A nanobody against ribosomal protein L11 methyltransferase

The starting design is a 118-residue nanobody set against a largely hydrophobic patch of ribosomal protein L11 methyltransferase from Bacillales. All structures and changes in binding here are computed predictions, not measurements.

Target, possibly a single domain: MLDGVFERVDVIVANILAEVILLFPEDVYNTLKPGGLFIASGIIAEKAETVREAIRAAGLTVLTTEVQGDWVAVIAKRGEN

Starting nanobody: QVQLQESGGGLVQPGGSLRLSCIASGRTSSLNVMGWFRQVPGKERTFVSGISLRSDSTYYVNSVKGRFTISRDRAKNTVYLQMNSLKPEDTAVYYCAAYDLLSTTLYWGQGTQVTVSS

Predicted starting complex, target first:
């Protein structure tokens, strides 16, 4: 259970640089309800795989990566369990 | 809702060391990450280092890896940046930052000047 977080949520959005995102994927997992979505954007393309791997390591399933020029957004899901 | 106060900047010769501190106050229990950015006049702020407030995992940009160490004191809500082997290229205003995942809020301190010069 995350300190200062009393409720689980259906969706978490983070539009911030990859280096910061890499520090909190476990927080994302623990804060999402089962079946919840994580949408991470502001990621420069060269860091996209590193971010996807960190998201997977935290127990989320990567659903898609949306590419727009040099930037990507990664969409991931917490399983129903 | 969160205030950040940096200290520890100053003038130092190349090869020297400084330790920056950042004290967080206010609604700090919701914060996920704290870290440091730096800014040279006329340029954008750039990330330097961060630490997870949940796991103590750390991250460093390549230009400071091996020279800078981020750490924190849970009891004092304080994050430190130990800067060793300083170079003229490290001259900048250093900003403490804190990130709240749920509110998607990035909080900033007022900055502390670090000058590395002969």
């Amino acid at each position: 259970m995350l300190d200062g977080v009393f409720e689980r949520v259906d969706v978490i959005v983070a539009n911030i640089l990859a280096e910061v995102i890499l520090l909190f994927p476990e927080d994302v997992y623990n804060t999402l309800k089962p079946g919840g979505l994580f949408i991470a954007s502001g990621i420069i393309a060269e860091k996209a795989e590193t971010v996807r791997e960190a998201i997977r390591a935290a127990g989320l399933t990567v659903l898609t990566t949306e590419v727009q020029g040099d930037w990507v957004a990664v969409i991931a899901k917490r399983g129903e369990n | 809702q969160v205030q950040l106060q940096e200290s520890g900047g100053g003038l130092v010769q190349p090869g020297g060391s400084l330790r920056l501190s950042c004290i967080a106050s206010g609604r700090t229990s919701s914060l996920n990450v704290m870290g440091w950015f730096r800014q040279v006049p006329g340029k954008e702020r750039t990330f330097v280092s961060g630490i997870s407030l949940r796991s103590d995992s750390t991250y460093y940009v390549n230009s400071v890896k091996g020279r800078f160490t981020i750490s924190r004191d849970r009891a004092k809500n304080t994050v430190y940046l130990q800067m060793n082997s300083l170079k003229p290229e490290d001259t900048a205003v250093y900003y403490c930052a804190a990130y709240d995942l749920l509110s998607t809020t990035l909080y900033w301190g007022q900055g502390t000047q670090v000058t590395v010069s002969s």

Numbering is sequential along each chain, with no antibody scheme. The binder's CDR3 lies across the target's strand and helix residues, while CDR1 and CDR2 approach the helical stretch around target L23 and D27. Framework residues F37 and F47 meet target L17, E19 and V20. Each variant is made from, and compared with, the best design so far, called the template.

Problem: Binder Y99, in CDR3, rests against target I16, V20 and F24. What is the predicted net effect on binding of changing Y to R at position 99?

Solution: A large loss. The variant cannot be placed reliably on the target. A charged side chain probably suits this hydrophobic cluster poorly.

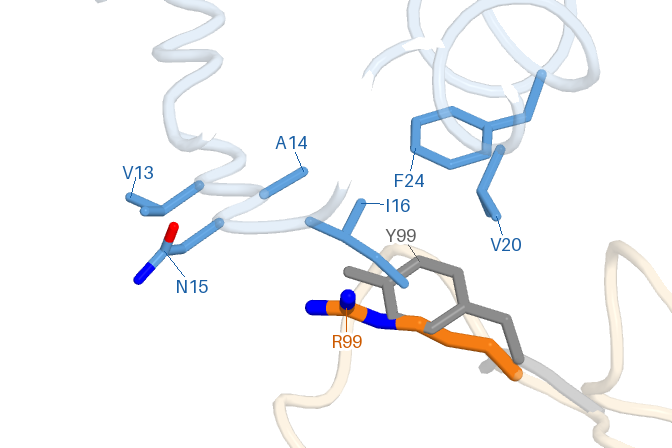
Y to R at position 99, overlaid on the template's pose near target I16, V20 and F24, with the old side chain gray, the new one orange and the target blue. Throughout, dashed lines are the polar contacts of just the one model drawn; the text counts only contacts that most of the models share.

Problem: Binder V33, in CDR1, touches target L23 and F24, and CDR3's L106 touches target I16. Does changing V to A at position 33 and L to I at position 106 make the modelled association less stable?

Solution: Yes, much less. A33 keeps both partners, but I106 only grazes I16, and binder L102 trades target T31 for E7. Looser hydrophobic packing may be responsible, though neither change can be blamed alone.

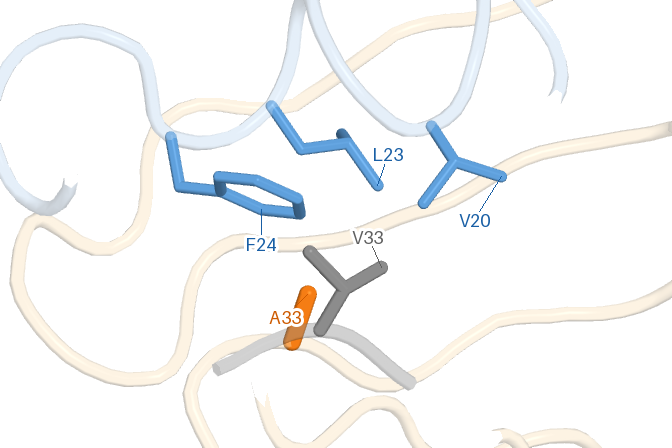
V to A at position 33, with target V20, L23 and F24.

Problem: Binder T28, in CDR1, has no lasting contact with the target. How is predicted binding affected by changing T to V at position 28?

Solution: It isn't, really. Valine also stays clear of the target, which likely explains the indifference. The template keeps threonine.

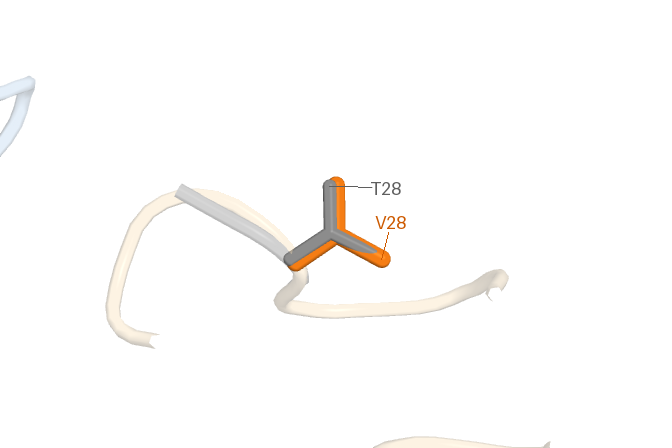
T to V at position 28, with no target residue close enough to draw.

Problem: Binder T104, in CDR3, just brushes target V13. Is the target expected to be bound less tightly after changing T to L at position 104?

Solution: Yes, far less tightly, and no dependable binding arrangement emerges. Leucine may fit badly beside this target strand, and it gives up threonine's hydroxyl.

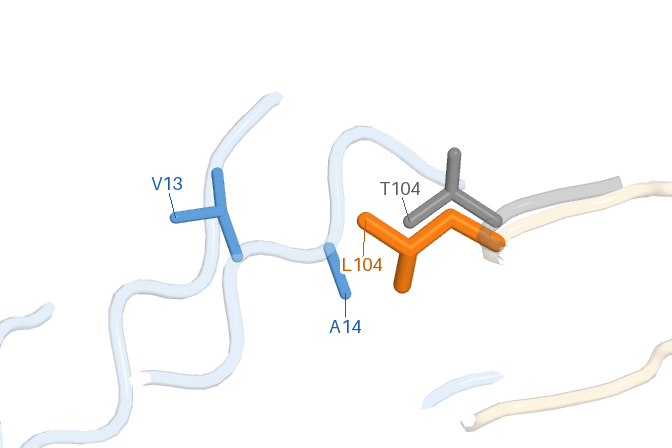
T to L at position 104, with target V13 and A14.

Problem: In CDR2, binder S55 grazes target E26, and D56 makes no regular contact. How does a variant with S to R at position 55 and D to G at position 56 rank against the template in predicted binding?

Solution: Above it, so this becomes the template. R55 lies along E26 and forms a salt bridge with it, while G56 stays out of contact. The charge pairing is a plausible cause, but removing an aspartate near an acidic surface could also help.

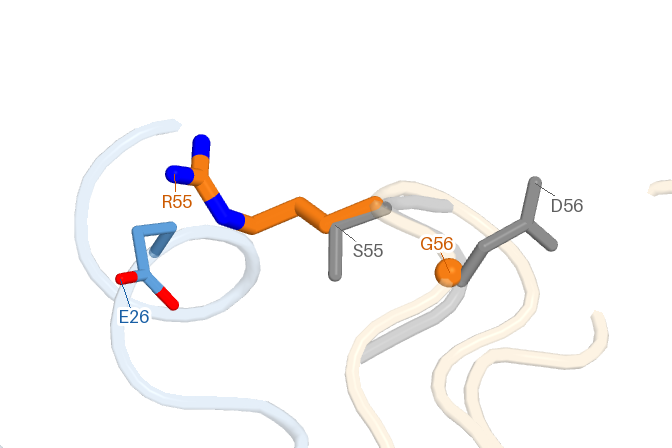
S to R at position 55 and D to G at position 56, with target E26.

Problem: Binder S52, in CDR2, lightly touches target L23. What is the predicted verdict on S to W at position 52?

Solution: Strongly unfavourable. The model finds no convincing placement, perhaps because the bulky indole has no room against the target helix.

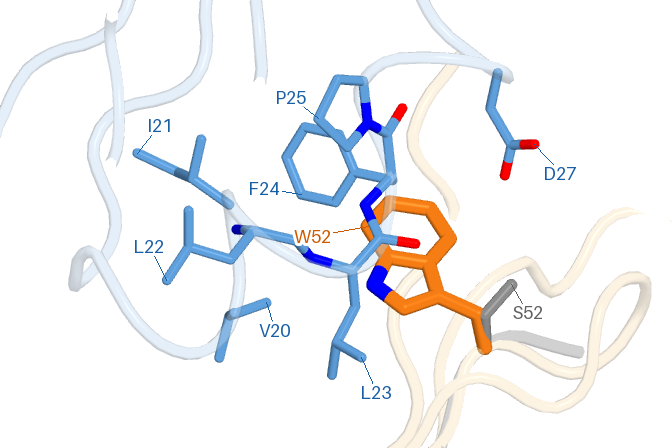
S to W at position 52, overlaid on the template's pose near target L22, L23 and F24.

Problem: Binder Y99 still sits against target I16, V20 and F24. What net effect on binding is expected from Y to S at position 99?

Solution: A large loss, with the complex left uncertain. Small serine and long arginine both fare badly, suggesting that the cluster needs the broad surface of the ring.

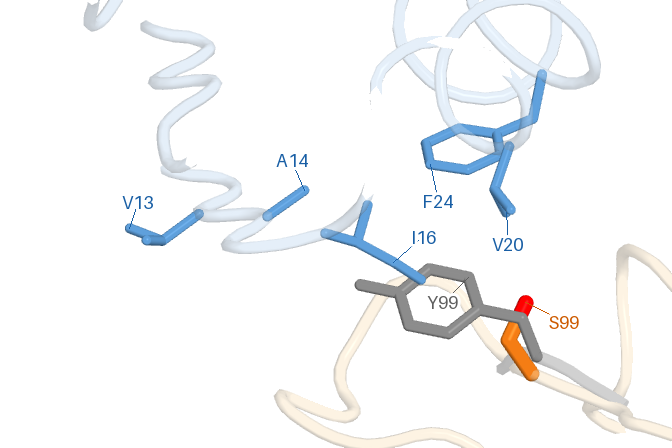
Y to S at position 99, with target I16, V20 and F24.

Problem: Binder S52 skims target L23, and R55 pairs with target E26. Does changing S to M at position 52 and R to M at position 55 make the modelled association less stable?

Solution: Yes, by a wide margin, and no trustworthy arrangement is found. Methionine cannot form the salt bridge and may crowd position 52, but these effects cannot be separated.

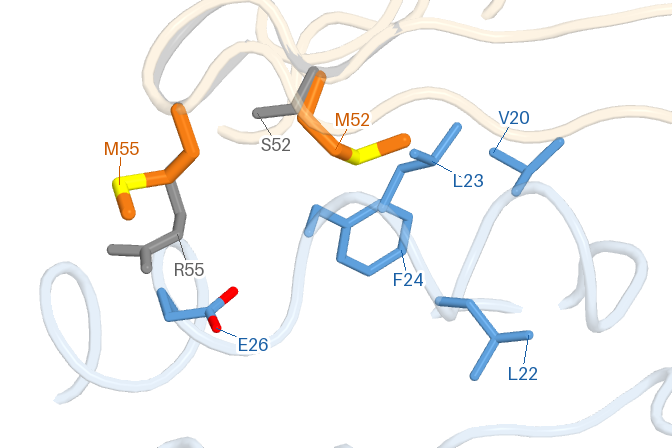
S to M at position 52 and R to M at position 55, overlaid on the template's pose near target L23 and E26.

Problem: Binder R55 makes a salt bridge to target E26. How is predicted binding affected by R to P at position 55 alone?

Solution: Very negatively. Proline hardly reaches E26, and binder R54 loses target D27, although S52 settles against target L23. The missing charge probably matters, and proline may also distort the loop.

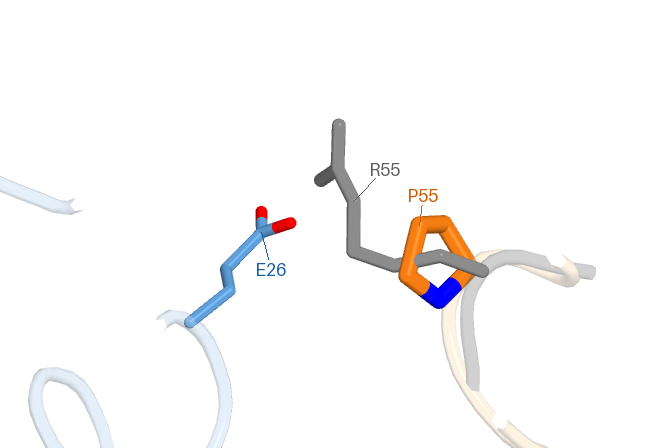
R to P at position 55, with target E26.

Problem: Binder L101, in CDR3, nestles among target I12, F24, D27 and V28. Is the target expected to be bound less tightly after L to P at position 101?

Solution: Yes, much less tightly, with no reliable placement. Proline is probably too short to fill this site, and it constrains the CDR3 backbone.

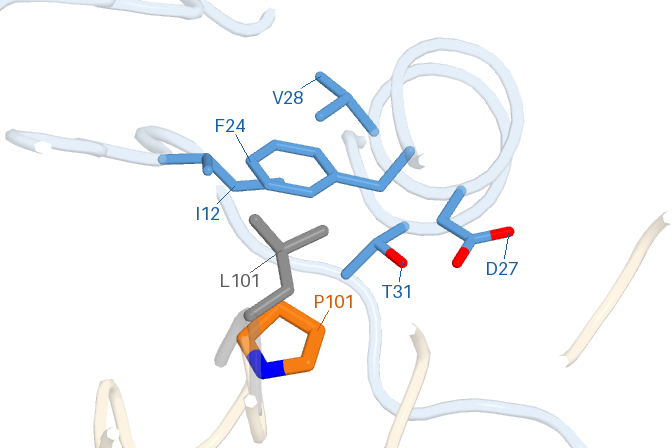
L to P at position 101, overlaid on the template's pose near target I12, F24, D27 and V28.

Problem: Binder T104 has only its glancing contact with target V13. Where does T to N at position 104 rank against the template in predicted binding?

Solution: Above it, and the change is carried forward. N104 rests on target A14 and hydrogen-bonds to the backbone of target N15. Its amide seems to reach a polar partner that threonine does not.

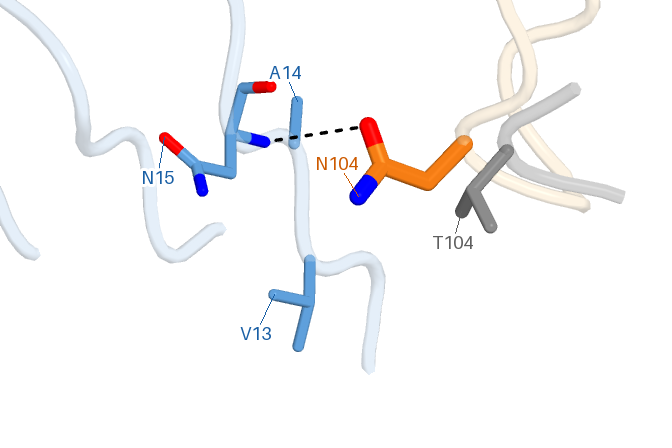
T to N at position 104, with target V13, A14 and N15.

Problem: Binder N104 now meets target A14 and the N15 backbone. What is the predicted verdict on N to L at position 104?

Solution: Binding goes sharply down, and the placement is again uncertain. Leucine is similar in size to asparagine but its side chain cannot hydrogen-bond, which points to polarity as the need here.

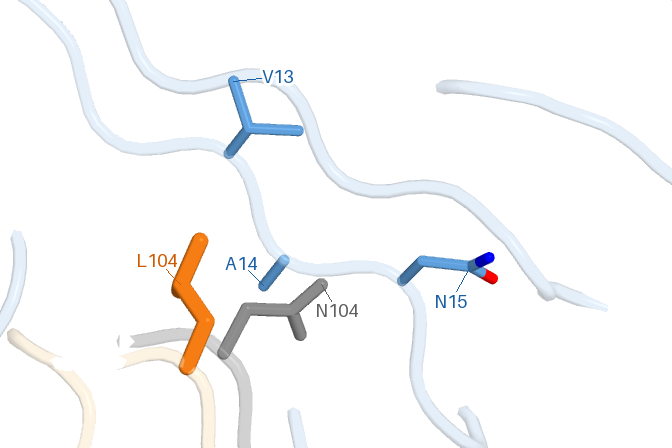
N to L at position 104, with target V13, A14 and N15.

Problem: Binder Y59, in CDR2, lies against target E19, L22 and L23 in the current template. What is the predicted net effect on binding of Y to L at position 59?

Solution: Essentially none. Leucine touches the same residues, so an aromatic ring appears unnecessary. The template keeps tyrosine.

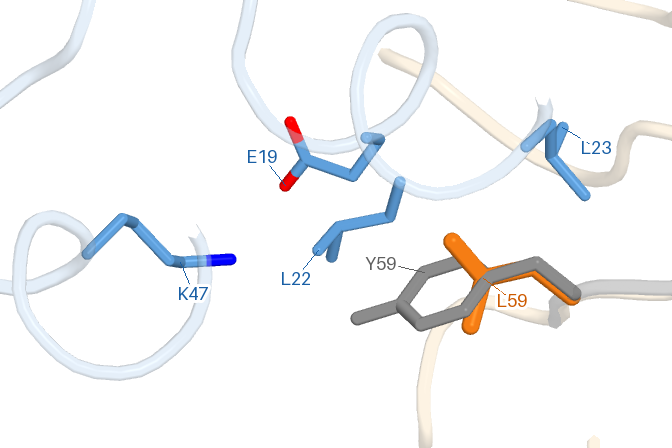
Y to L at position 59, with target E19, L22, L23 and K47.

Problem: Binder L101 contacts target I12, F24, D27 and V28. Does L to M at position 101 make the modelled association less stable?

Solution: No, it becomes more stable, and this is the new template. M101 keeps F24, D27 and V28 and exchanges I12 for T31. Binder L102 picks up target I12, V33 gains target V20, and N104 sits closer against target N15. The longer, flexible side chain may let the surrounding interface settle more snugly.

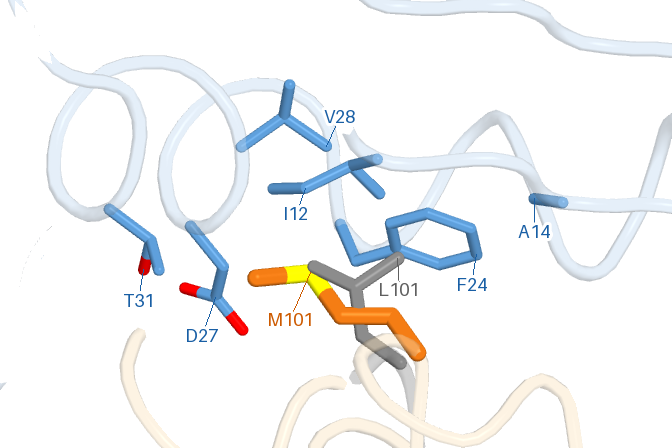
L to M at position 101, with target I12, F24, D27, V28 and T31.

Problem: With M101 in place, binder Y59 still touches target E19, L22 and L23. How is predicted binding affected by Y to L at position 59 now?

Solution: Hardly at all. Leucine again keeps these partners, apparently covering the helix well enough, although binder F47 loses target V20. Tyrosine stays.

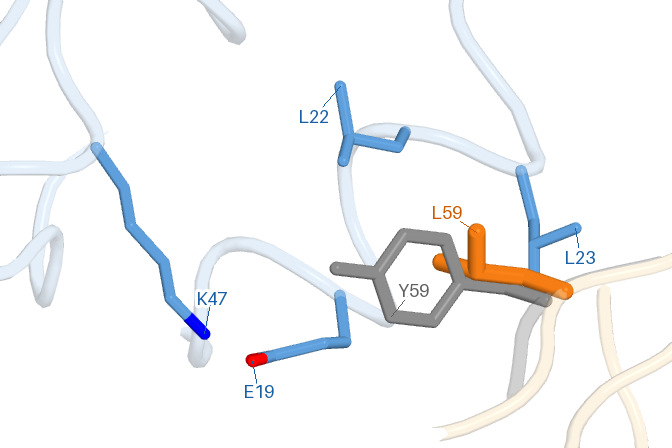
Y to L at position 59, with target E19, L22, L23 and K47.

Problem: Binder T58, in CDR2, brushes target L23, and Y99 covers target I16, V20 and F24. Is the target expected to be bound less tightly after T to H at position 58 and Y to R at position 99?

Solution: Yes, far less tightly, with no credible arrangement. R99 was already damaging alone and could explain the loss, leaving the effect of H58 unknown.

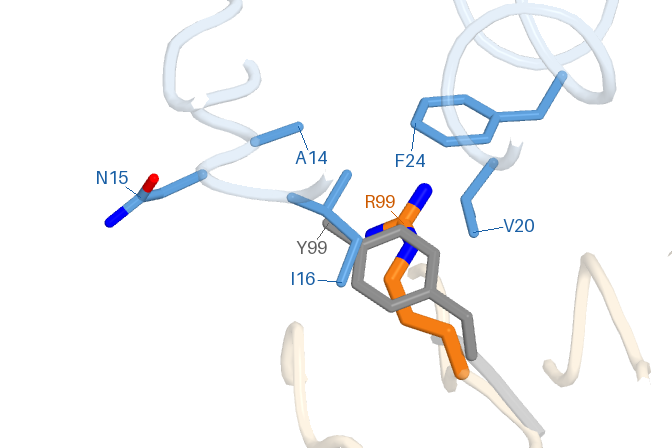
Y to R at position 99, overlaid on the template's pose near target I16, V20 and F24.

The best design carries S to R at position 55, D to G at position 56, L to M at position 101 and T to N at position 104. Its predicted binding is far better than the start's, and its interface is modelled with confidence.

Final nanobody: QVQLQESGGGLVQPGGSLRLSCIASGRTSSLNVMGWFRQVPGKERTFVSGISLRRGSTYYVNSVKGRFTISRDRAKNTVYLQMNSLKPEDTAVYYCAAYDMLSNTLYWGQGTQVTVSS

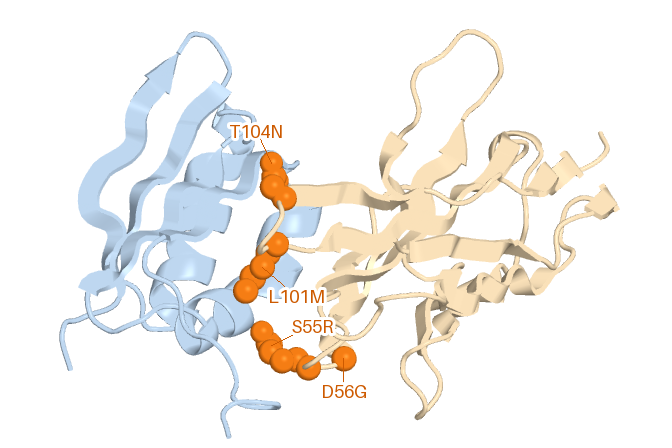
The final complex, with the target pale blue, the binder pale orange and the changed side chains as orange spheres.

The predictions favour a hydrophobic centre with polar partners at its edges. The binder's centre is Y99 over target I16, V20 and F24, and M101 against target F24, D27, V28 and T31. V33 and L106 flank it and are best kept, since changing them together is costly. At the edges, the favoured residues are N104 for the target's N15 backbone and R55, tested alongside G56, for target E26. Position 59 accepts tyrosine or leucine, and position 28 threonine or valine. The predictions argue against arginine or serine at 99, leucine at 104, proline at 55 or 101, and bulk at 52, where small serine is the safer choice.